Mutating a nanobody against ribonuclease VapC

The surface this nanobody covers on VapC, a bacterial ribonuclease, is built mostly from helices and their neighbouring loops, and it mixes nonpolar, polar and charged side chains. All structures and binding outcomes here are computed, and none has been checked by experiment.

Target: MIVLDTNIVSEVMRPQPSASVLAWLNQQINHHLFITSVSIAEIGYGLRVLADGQRRKLLQSRFEQFIAQGFEYRILSFDNASARVYADIMGHRKEMGCPMSFPDAQIAAITRTHNSKLATRNIKDFQFCGLDLTNPFG

Starting nanobody: QVQLVESGGALVQPGGSLRLSCAASGFTLGGFGTRWYRQAPGKEREWVAGMNFLDDSTSYEDSVKGRFTISRDDARNTVYLQMNSLKPEDTAVYYCNVLFGNNYWGQGTQVTVSS

In silico complex, binder last:
């Protein structure tokens, strides 16, 4: 089980994704790839702040299709169990002098709760969280 | 199941035009970024054009910019590549691609530009 952080999800949507990310995805044939509700919130907010109208509605519909068809709703929630893991991660990061943003700590907590690997471009943003990290960018 | 099928490849003279189609079945293209790649004989597959699903922004490889146009028709579940002012170096098999948790490719369509 591999959890994709938000910037990996964004990369797969780009017109020209990184060749390294493409190669990495081809190697994951037998893996189940997951996203978090936090990434849905981040991307969903980006769509919500666009000008109101048919364009925004179209993009919101496209994003919903991406989740449904691309991930088959393989979405991990920030739930009661991960909230407790979040507290531990945030406490430890504060003790180390390396505070995290709320979204990153929530992603880290969800990932650790499921004993999963985290795919991220920003390896050092997730240090000291008790995670197995991989960078699809190389 | 999920399929991408390219069509519209042909033999054409230099300066000519073609429109390639990529028809999707088993899923809705409108929920994904879509891309065109090409592979010339003896070369690696190279990116040609792409469209971001969030804002429909487009991007093109430098050698095709101004000559090629990517577009889509959500009602037909199809992406197009309009290729104008074709040159012999555009000769390749053209593939459409949808990249997301799984990496989907079509079988390709042959474009040959020859006098």
């Amino acid at each position: 089980m591999i959890v994709l952080d938000t910037n990996i999800v964004s990369e797969v949507m780009r017109p020209q994704p990184s060749a390294s990310v493409l190669a990495w995805l081809n190697q994951q044939i037998n893996h189940h790839l997951f996203i978090t509700s936090v990434s849905i919130a981040e991307i969903g907010y980006g769509l919500r702040v666009l000008a109101d109208g048919q364009r925004r509605k179209l993009l919101q519909s496209r994003f919903e299709q991406f989740i449904a068809q691309g991930f088959e709703y393989r979405i991990l929630s920030f739930d009661n169990a991960s909230a407790r893991v979040y507290a531990d991660i945030m406490g430890h990061r504060k003790e180390m002098g390396c505070p995290m943003s709320f979204p990153d700590a929530q992603i880290a907590a969800i990932t650790r709760t499921h004993n999963s690997k985290l795919a991220t471009r920003n390896i050092k943003d997730f240090q000291f969280c008790g995670l197995d990290l991989t960078n699809p960018f190389g | 199941q999920v399929q991408l099928v390219e069509s519209g490849g042909a033999l054409v003279q230099p300066g000519g035009s073609l429109r390639l189609s990529c028809a999707a079945s088993g899923f809705t293209l409108g929920g994904f970024g879509t891309r065109w790649y090409r592979q010339a004989p003896g070369k690696e597959r190279e990116w040609v054009a792409g469209m971001n699903f969030l804002d429909d922004s487009t991007s093109y490889e430098d050698s095709v910019k101004g000559r090629f146009t990517i577009s889509r028709d959500d009602a037909r579940n199809t992406v197009y590549l309009q290729m104008n002012s074709l040159k012999p170096e555009d000769t390749a098999v053209y593939y459409c691609n949808v990249l997301f948790g799984n990496n989907y490719w079509g079988q390709g369509t042959q474009v040959t530009v020859s006098s």

Residues are numbered sequentially along each chain, without an antibody numbering scheme. Every mutation is in the binder, and each design is built on and compared with the baseline, the best design up to that point.

1. What does D55W+G101T do to the starting nanobody? By the model, it makes binding less likely. The mutations put a large aromatic ring in CDR2 and a branched side chain in CDR3. Neither this design nor the start can be placed reliably on VapC, so contacts cannot explain the difference.

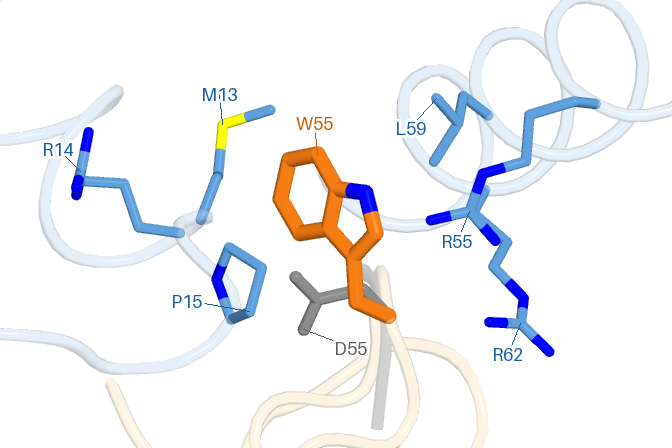
D55W near target Met13, Arg14, Pro15, Arg55, Leu59 and Arg62, with the old binder laid onto the new pose, the old side chain gray, the new one orange and target residues blue. Dashes in these pictures mark polar contacts in a single prediction; some don't hold up in repeat predictions, and the text doesn't count them.

2. How does G50P+L54G, both in CDR2, compare? This design is predicted to be less likely to bind. Proline restricts the backbone at binder position 50, while glycine removes a nonpolar side chain at 54. The pose is still uncertain, leaving the cause open.

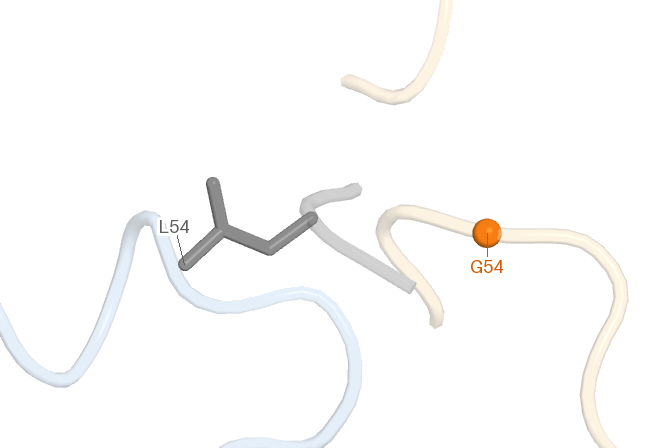
L54G, with the old binder laid onto the new pose and no target residue close enough to draw.

3. What follows from G31D+S59T? The modelled likelihood of binding falls. CDR1 gains a negative charge and CDR2 a methyl group, but without a dependable pose neither can be tied to the result. The start remains the baseline.

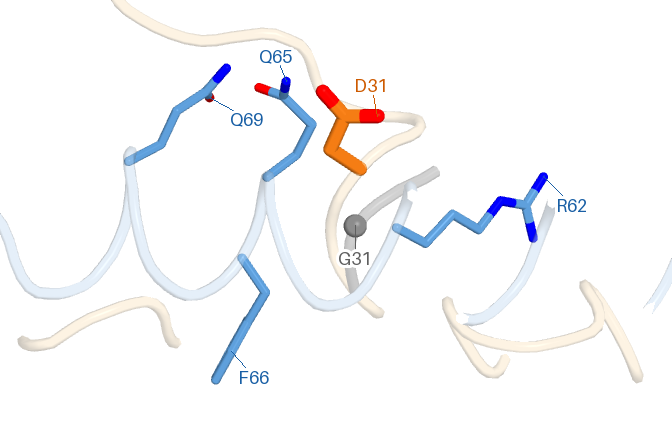
G31D near target Arg62, Gln65, Phe66 and Gln69.

4. What is the effect of G31A+F100V? The model finds this design more likely to bind, and it becomes the baseline. A well-defined pose appears, with binder Ala31 in CDR1 resting against target Gln65 and binder Val100 in CDR3 grazing target Gln69 and Gly70. Alanine may steady its loop, or valine may fit where phenylalanine is too bulky; the pair cannot be separated.

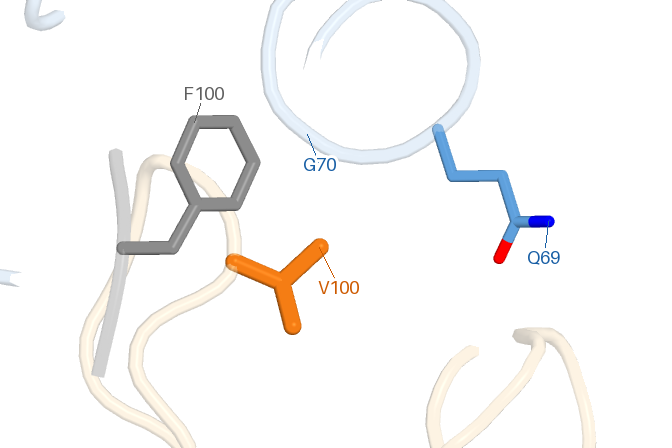
F100V beside target Gln69 and Gly70, with the old binder laid onto the new pose.

5. Where does R35E+N102Q leave the nanobody? It is far less likely to bind, by the model, and loses its defined pose. In the baseline, binder Arg35 in CDR1 hydrogen-bonds to the backbone of target Val12 and Arg14 and lies against Pro17. Glutamate cannot donate such bonds to backbone carbonyls. Binder Asn102 only brushes target His31, so losing arginine is the likelier cause.

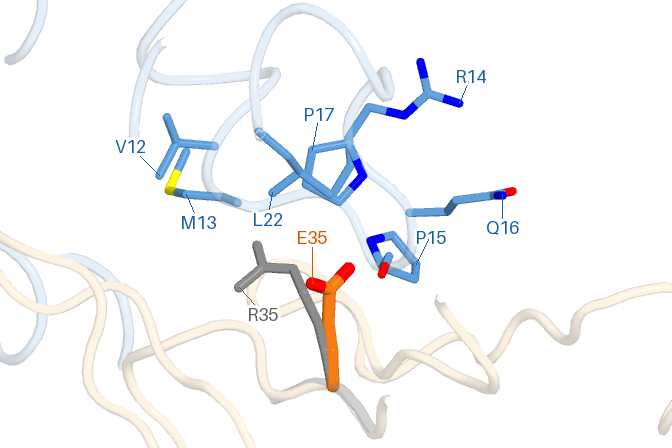
R35E among target Val12, Met13, Arg14, Pro15, Gln16, Pro17 and Leu22, with the variant laid onto the earlier design's pose.

6. What about T28Y+R35L in CDR1? Predicted binding becomes much less likely, with no reliable pose. Leucine avoids glutamate's negative charge but cannot replace the hydrogen bonds of binder Arg35 either. Meanwhile, bulky tyrosine replaces binder Thr28, which touches target Gln65 and hydrogen-bonds to Gln69 through both side chain and backbone. Either change could account for the drop.

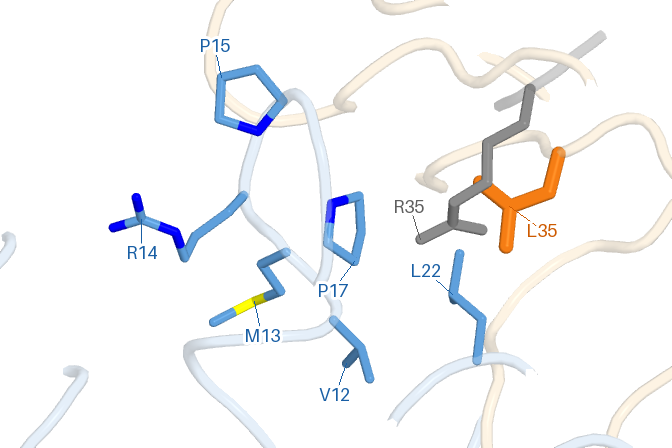
R35L among target Val12, Met13, Arg14, Pro15, Pro17 and Leu22.

7. How does N52G+N103L fare? It is more likely to bind, by the model, and both mutations carry forward. In CDR3, binder position 103 trades a hydrogen bond to target Asn26 for packing against Leu22, Leu25 and Asn26, a helical patch that plausibly suits leucine. In CDR2, Gly52 gives up asparagine's bond to the target Met13 backbone and only skims Met13, Arg14 and Pro15. Binder Ala31 also reaches target Arg62, and binder Gly101 forms a backbone-to-backbone hydrogen bond with target Gly70. Neither mutation can claim the gain alone.

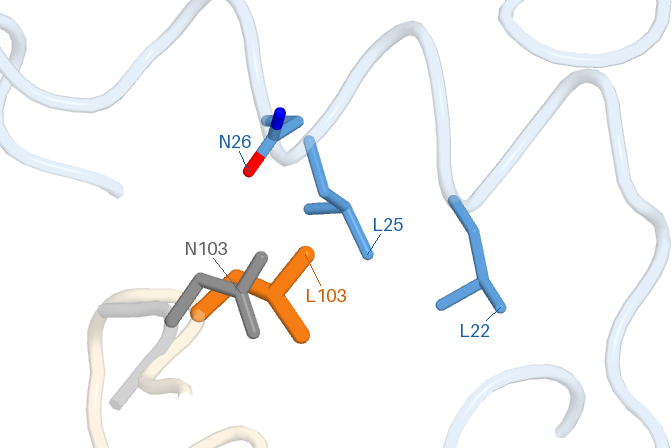
N103L beside target Leu22, Leu25 and Asn26.

8. What happens with T28V+G50S? The predicted chance of binding drops sharply, and the pose becomes uncertain. Valine resembles binder Thr28 in shape but lacks the hydroxyl that bonds to target Gln69. Binder Gly50 lies just within reach of target Pro15, where serine might be crowded. Both explanations remain possible.

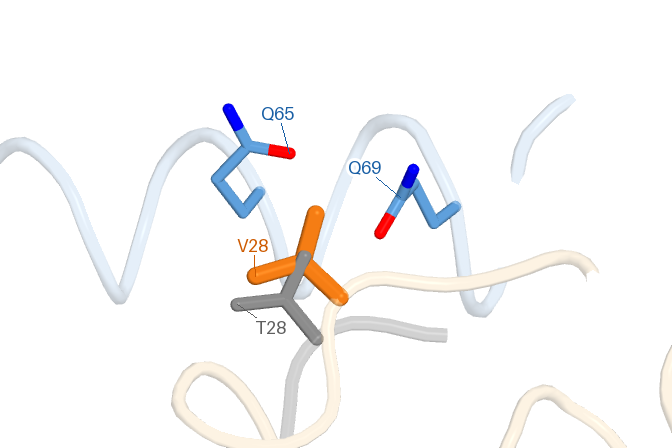
T28V beside target Gln65 and Gln69.

9. What does the model make of S59F+G101E? It rates this design far less likely to bind and cannot settle on a pose. Binder Ser59 sits against target Pro15, perhaps with too little room for a ring. Glutamate at binder position 101 adds charge and restricts a backbone that bonds to target Gly70. Either could disturb the fit.

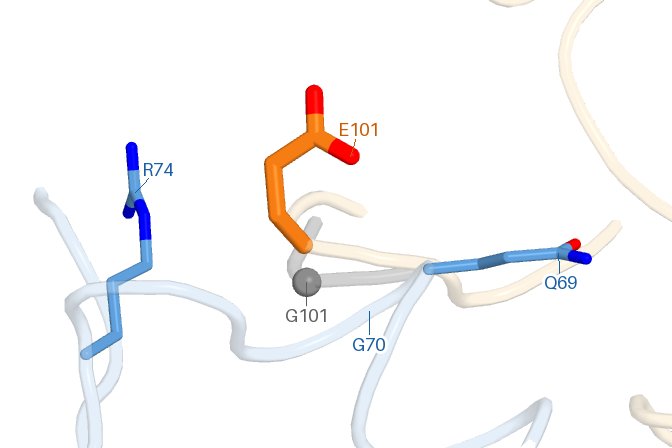
G101E near target Gln69, Gly70 and Arg74.

10. How does CDR3 respond to V100T+G101Y? The design is less likely to bind, by the model. Binder Tyr101 keeps the backbone bond to target Gly70 and adds packing against Gly70, Phe71 and Arg74. Binder Thr100 makes only glancing contact, as valine does, now with target Gly70 and Phe71 instead of Gln69, Gly70 and Arg74. These contacts do not explain the decline.

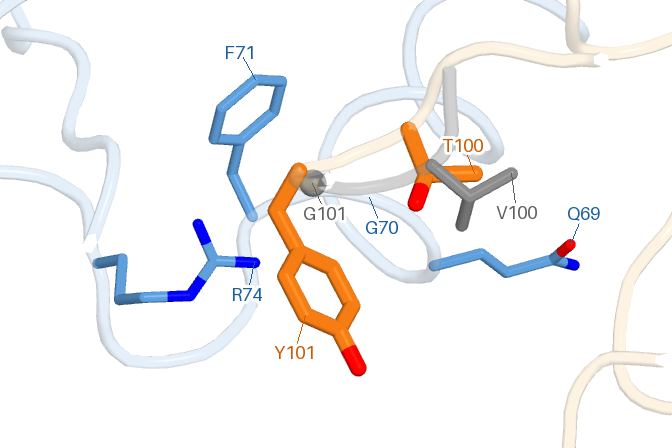
G101Y and V100T near target Gln69, Gly70, Phe71 and Arg74.

11. What does F32L do by itself? It lowers the modelled likelihood of binding. Binder Phe32 in CDR1 spans target Phe66, Gln69 and Gly70, whereas leucine reaches only Phe66. Nearby, binder Thr28 loses target Gln65, and binder Gly30 and Ala31 lose Arg62. Binder Leu54 and Asp55 gain contacts with target Phe63 and Arg55 respectively, evidently too little to compensate. The broad ring probably helps seat CDR1 against this helix.

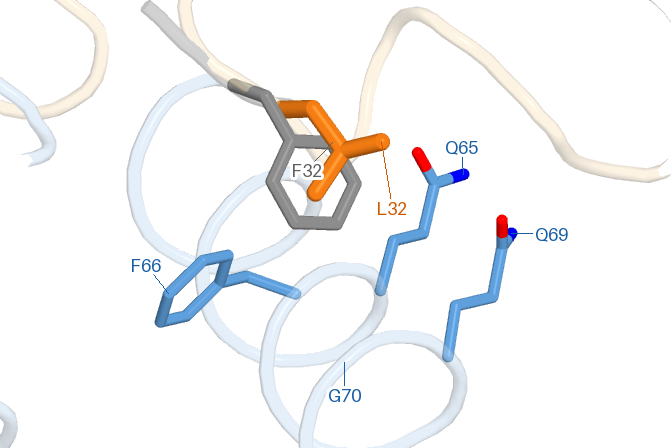
F32L beside target Gln65, Phe66, Gln69 and Gly70.

12. What comes of G33A, also in CDR1? The model considers binding more likely, so this is the new baseline. Binder Gly33 hardly reaches target Met13, while alanine rests against it. With no other mutation present, the gain belongs to one methyl group, which probably fills a small gap beside the nonpolar methionine.

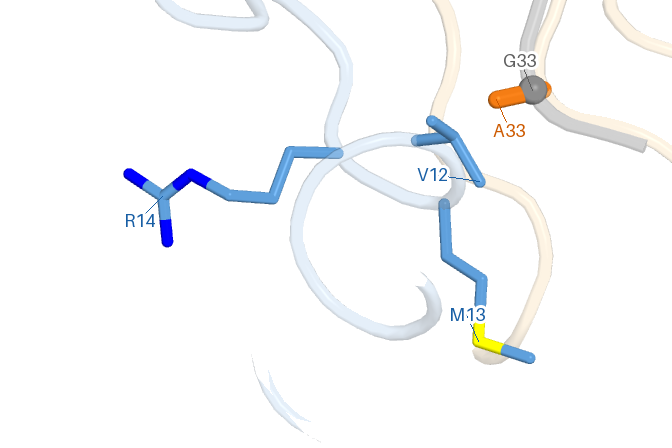
G33A beside target Val12, Met13 and Arg14.

13. How does Y104N in CDR3 turn out? Predicted binding is about as likely as before, and the baseline stays. Neither tyrosine nor asparagine at binder position 104 keeps steady contact with VapC, which may explain the tolerance. Binder Leu99 loses its contact with target Leu25 at no evident cost.

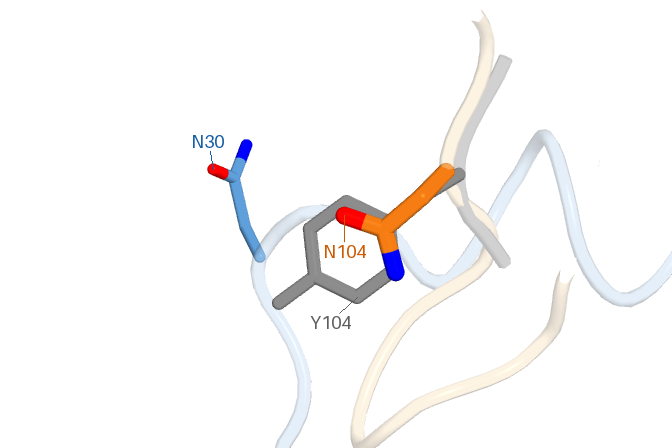
Y104N near target Asn30.

14. What results from F53L+L99F? This design is far more likely to bind, by the model, and takes over as the baseline. In CDR3, binder Phe99 keeps leucine's contacts with target Val12 and Leu25 and extends to Leu33, Phe66 and Phe71, apparently filling a hydrophobic pocket. In CDR2, binder Leu53 touches target Met13, Arg62 and Phe66 as phenylalanine does, and its backbone now hydrogen-bonds to Arg62 and the Met13 backbone. Binder Asn102 gains a bond to the target His31 backbone, while binder Phe32 and Gly101 lose their contacts with target Gly70. This comparison cannot divide the credit.

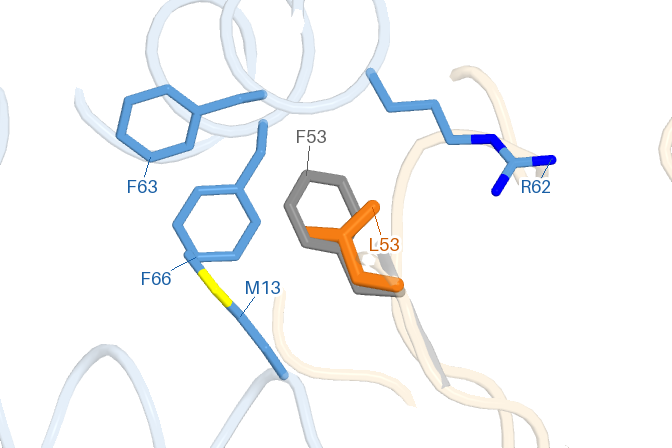
F53L among target Met13, Arg62, Phe63 and Phe66.

15. What does L53F+D55P in CDR2 change? The modelled likelihood of binding is essentially unchanged, so neither mutation is kept. Restored binder Phe53 makes the same contacts as leucine, backbone bonds included. Binder Pro55 grazes target Arg55, as aspartate does, and also Leu59. Binder Gly30 gains a backbone bond to target Arg62, binder Leu54 meets target Leu59, and binder Phe99 loses target Phe66. The result points to L99F as the main source of the previous gain, although D55P could mask a cost at position 53.

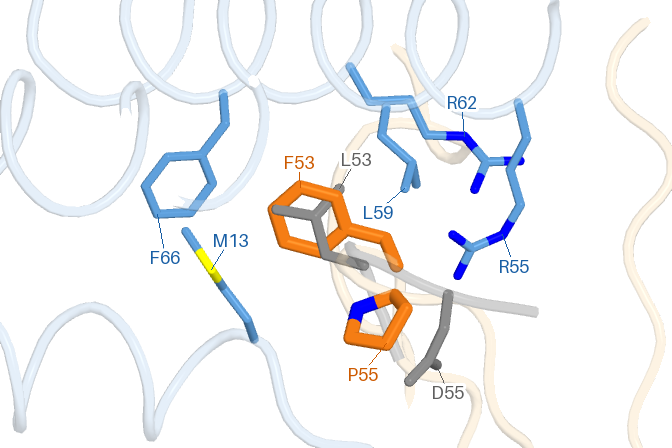
L53F and D55P near target Met13, Arg55, Leu59, Arg62 and Phe66.

The best overall is design 14, which carries G31A+G33A+N52G+F53L+L99F+F100V+N103L. It has a confidently modelled interface and is predicted to be far more likely to bind than the start.

Final nanobody: QVQLVESGGALVQPGGSLRLSCAASGFTLGAFATRWYRQAPGKEREWVAGMGLLDDSTSYEDSVKGRFTISRDDARNTVYLQMNSLKPEDTAVYYCNVFVGNLYWGQGTQVTVSS

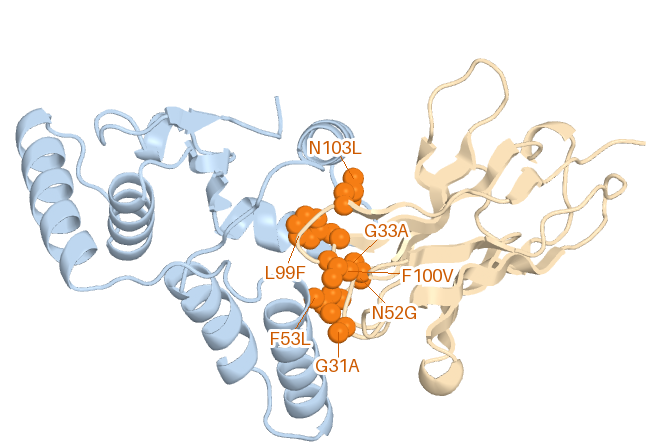
The whole final complex, with the target pale blue, the binder pale orange and side chains that differ from the start as orange spheres.

Against VapC, the predictions favor nonpolar side chains sized to their sites. Single mutations support phenylalanine at binder position 32, against target Phe66 and Gln69, and alanine at 33, against target Met13. Paired mutations suggest phenylalanine at 99 for the pocket of target Val12, Leu25, Leu33, Phe66 and Phe71, and leucine at 103 for target Leu22 and Leu25. Binder position 53 appears to accept leucine or phenylalanine, and 104 tolerates asparagine.

The predictions also favor keeping the polar anchors: binder Arg35 for the backbone of target Val12 and Arg14, and binder Thr28 for target Gln69. Other modelled contacts go untested, including salt bridges from binder Asp56 to target Arg55 and Arg62, and framework contacts from binder Trp47 to target Pro15 and from binder Tyr37 and Trp105 to target Leu22. The changes to avoid are shrinking binder Phe32 to leucine and, on evidence from pairs alone, replacing either anchor or enlarging binder Gly50, Ser59 or Gly101.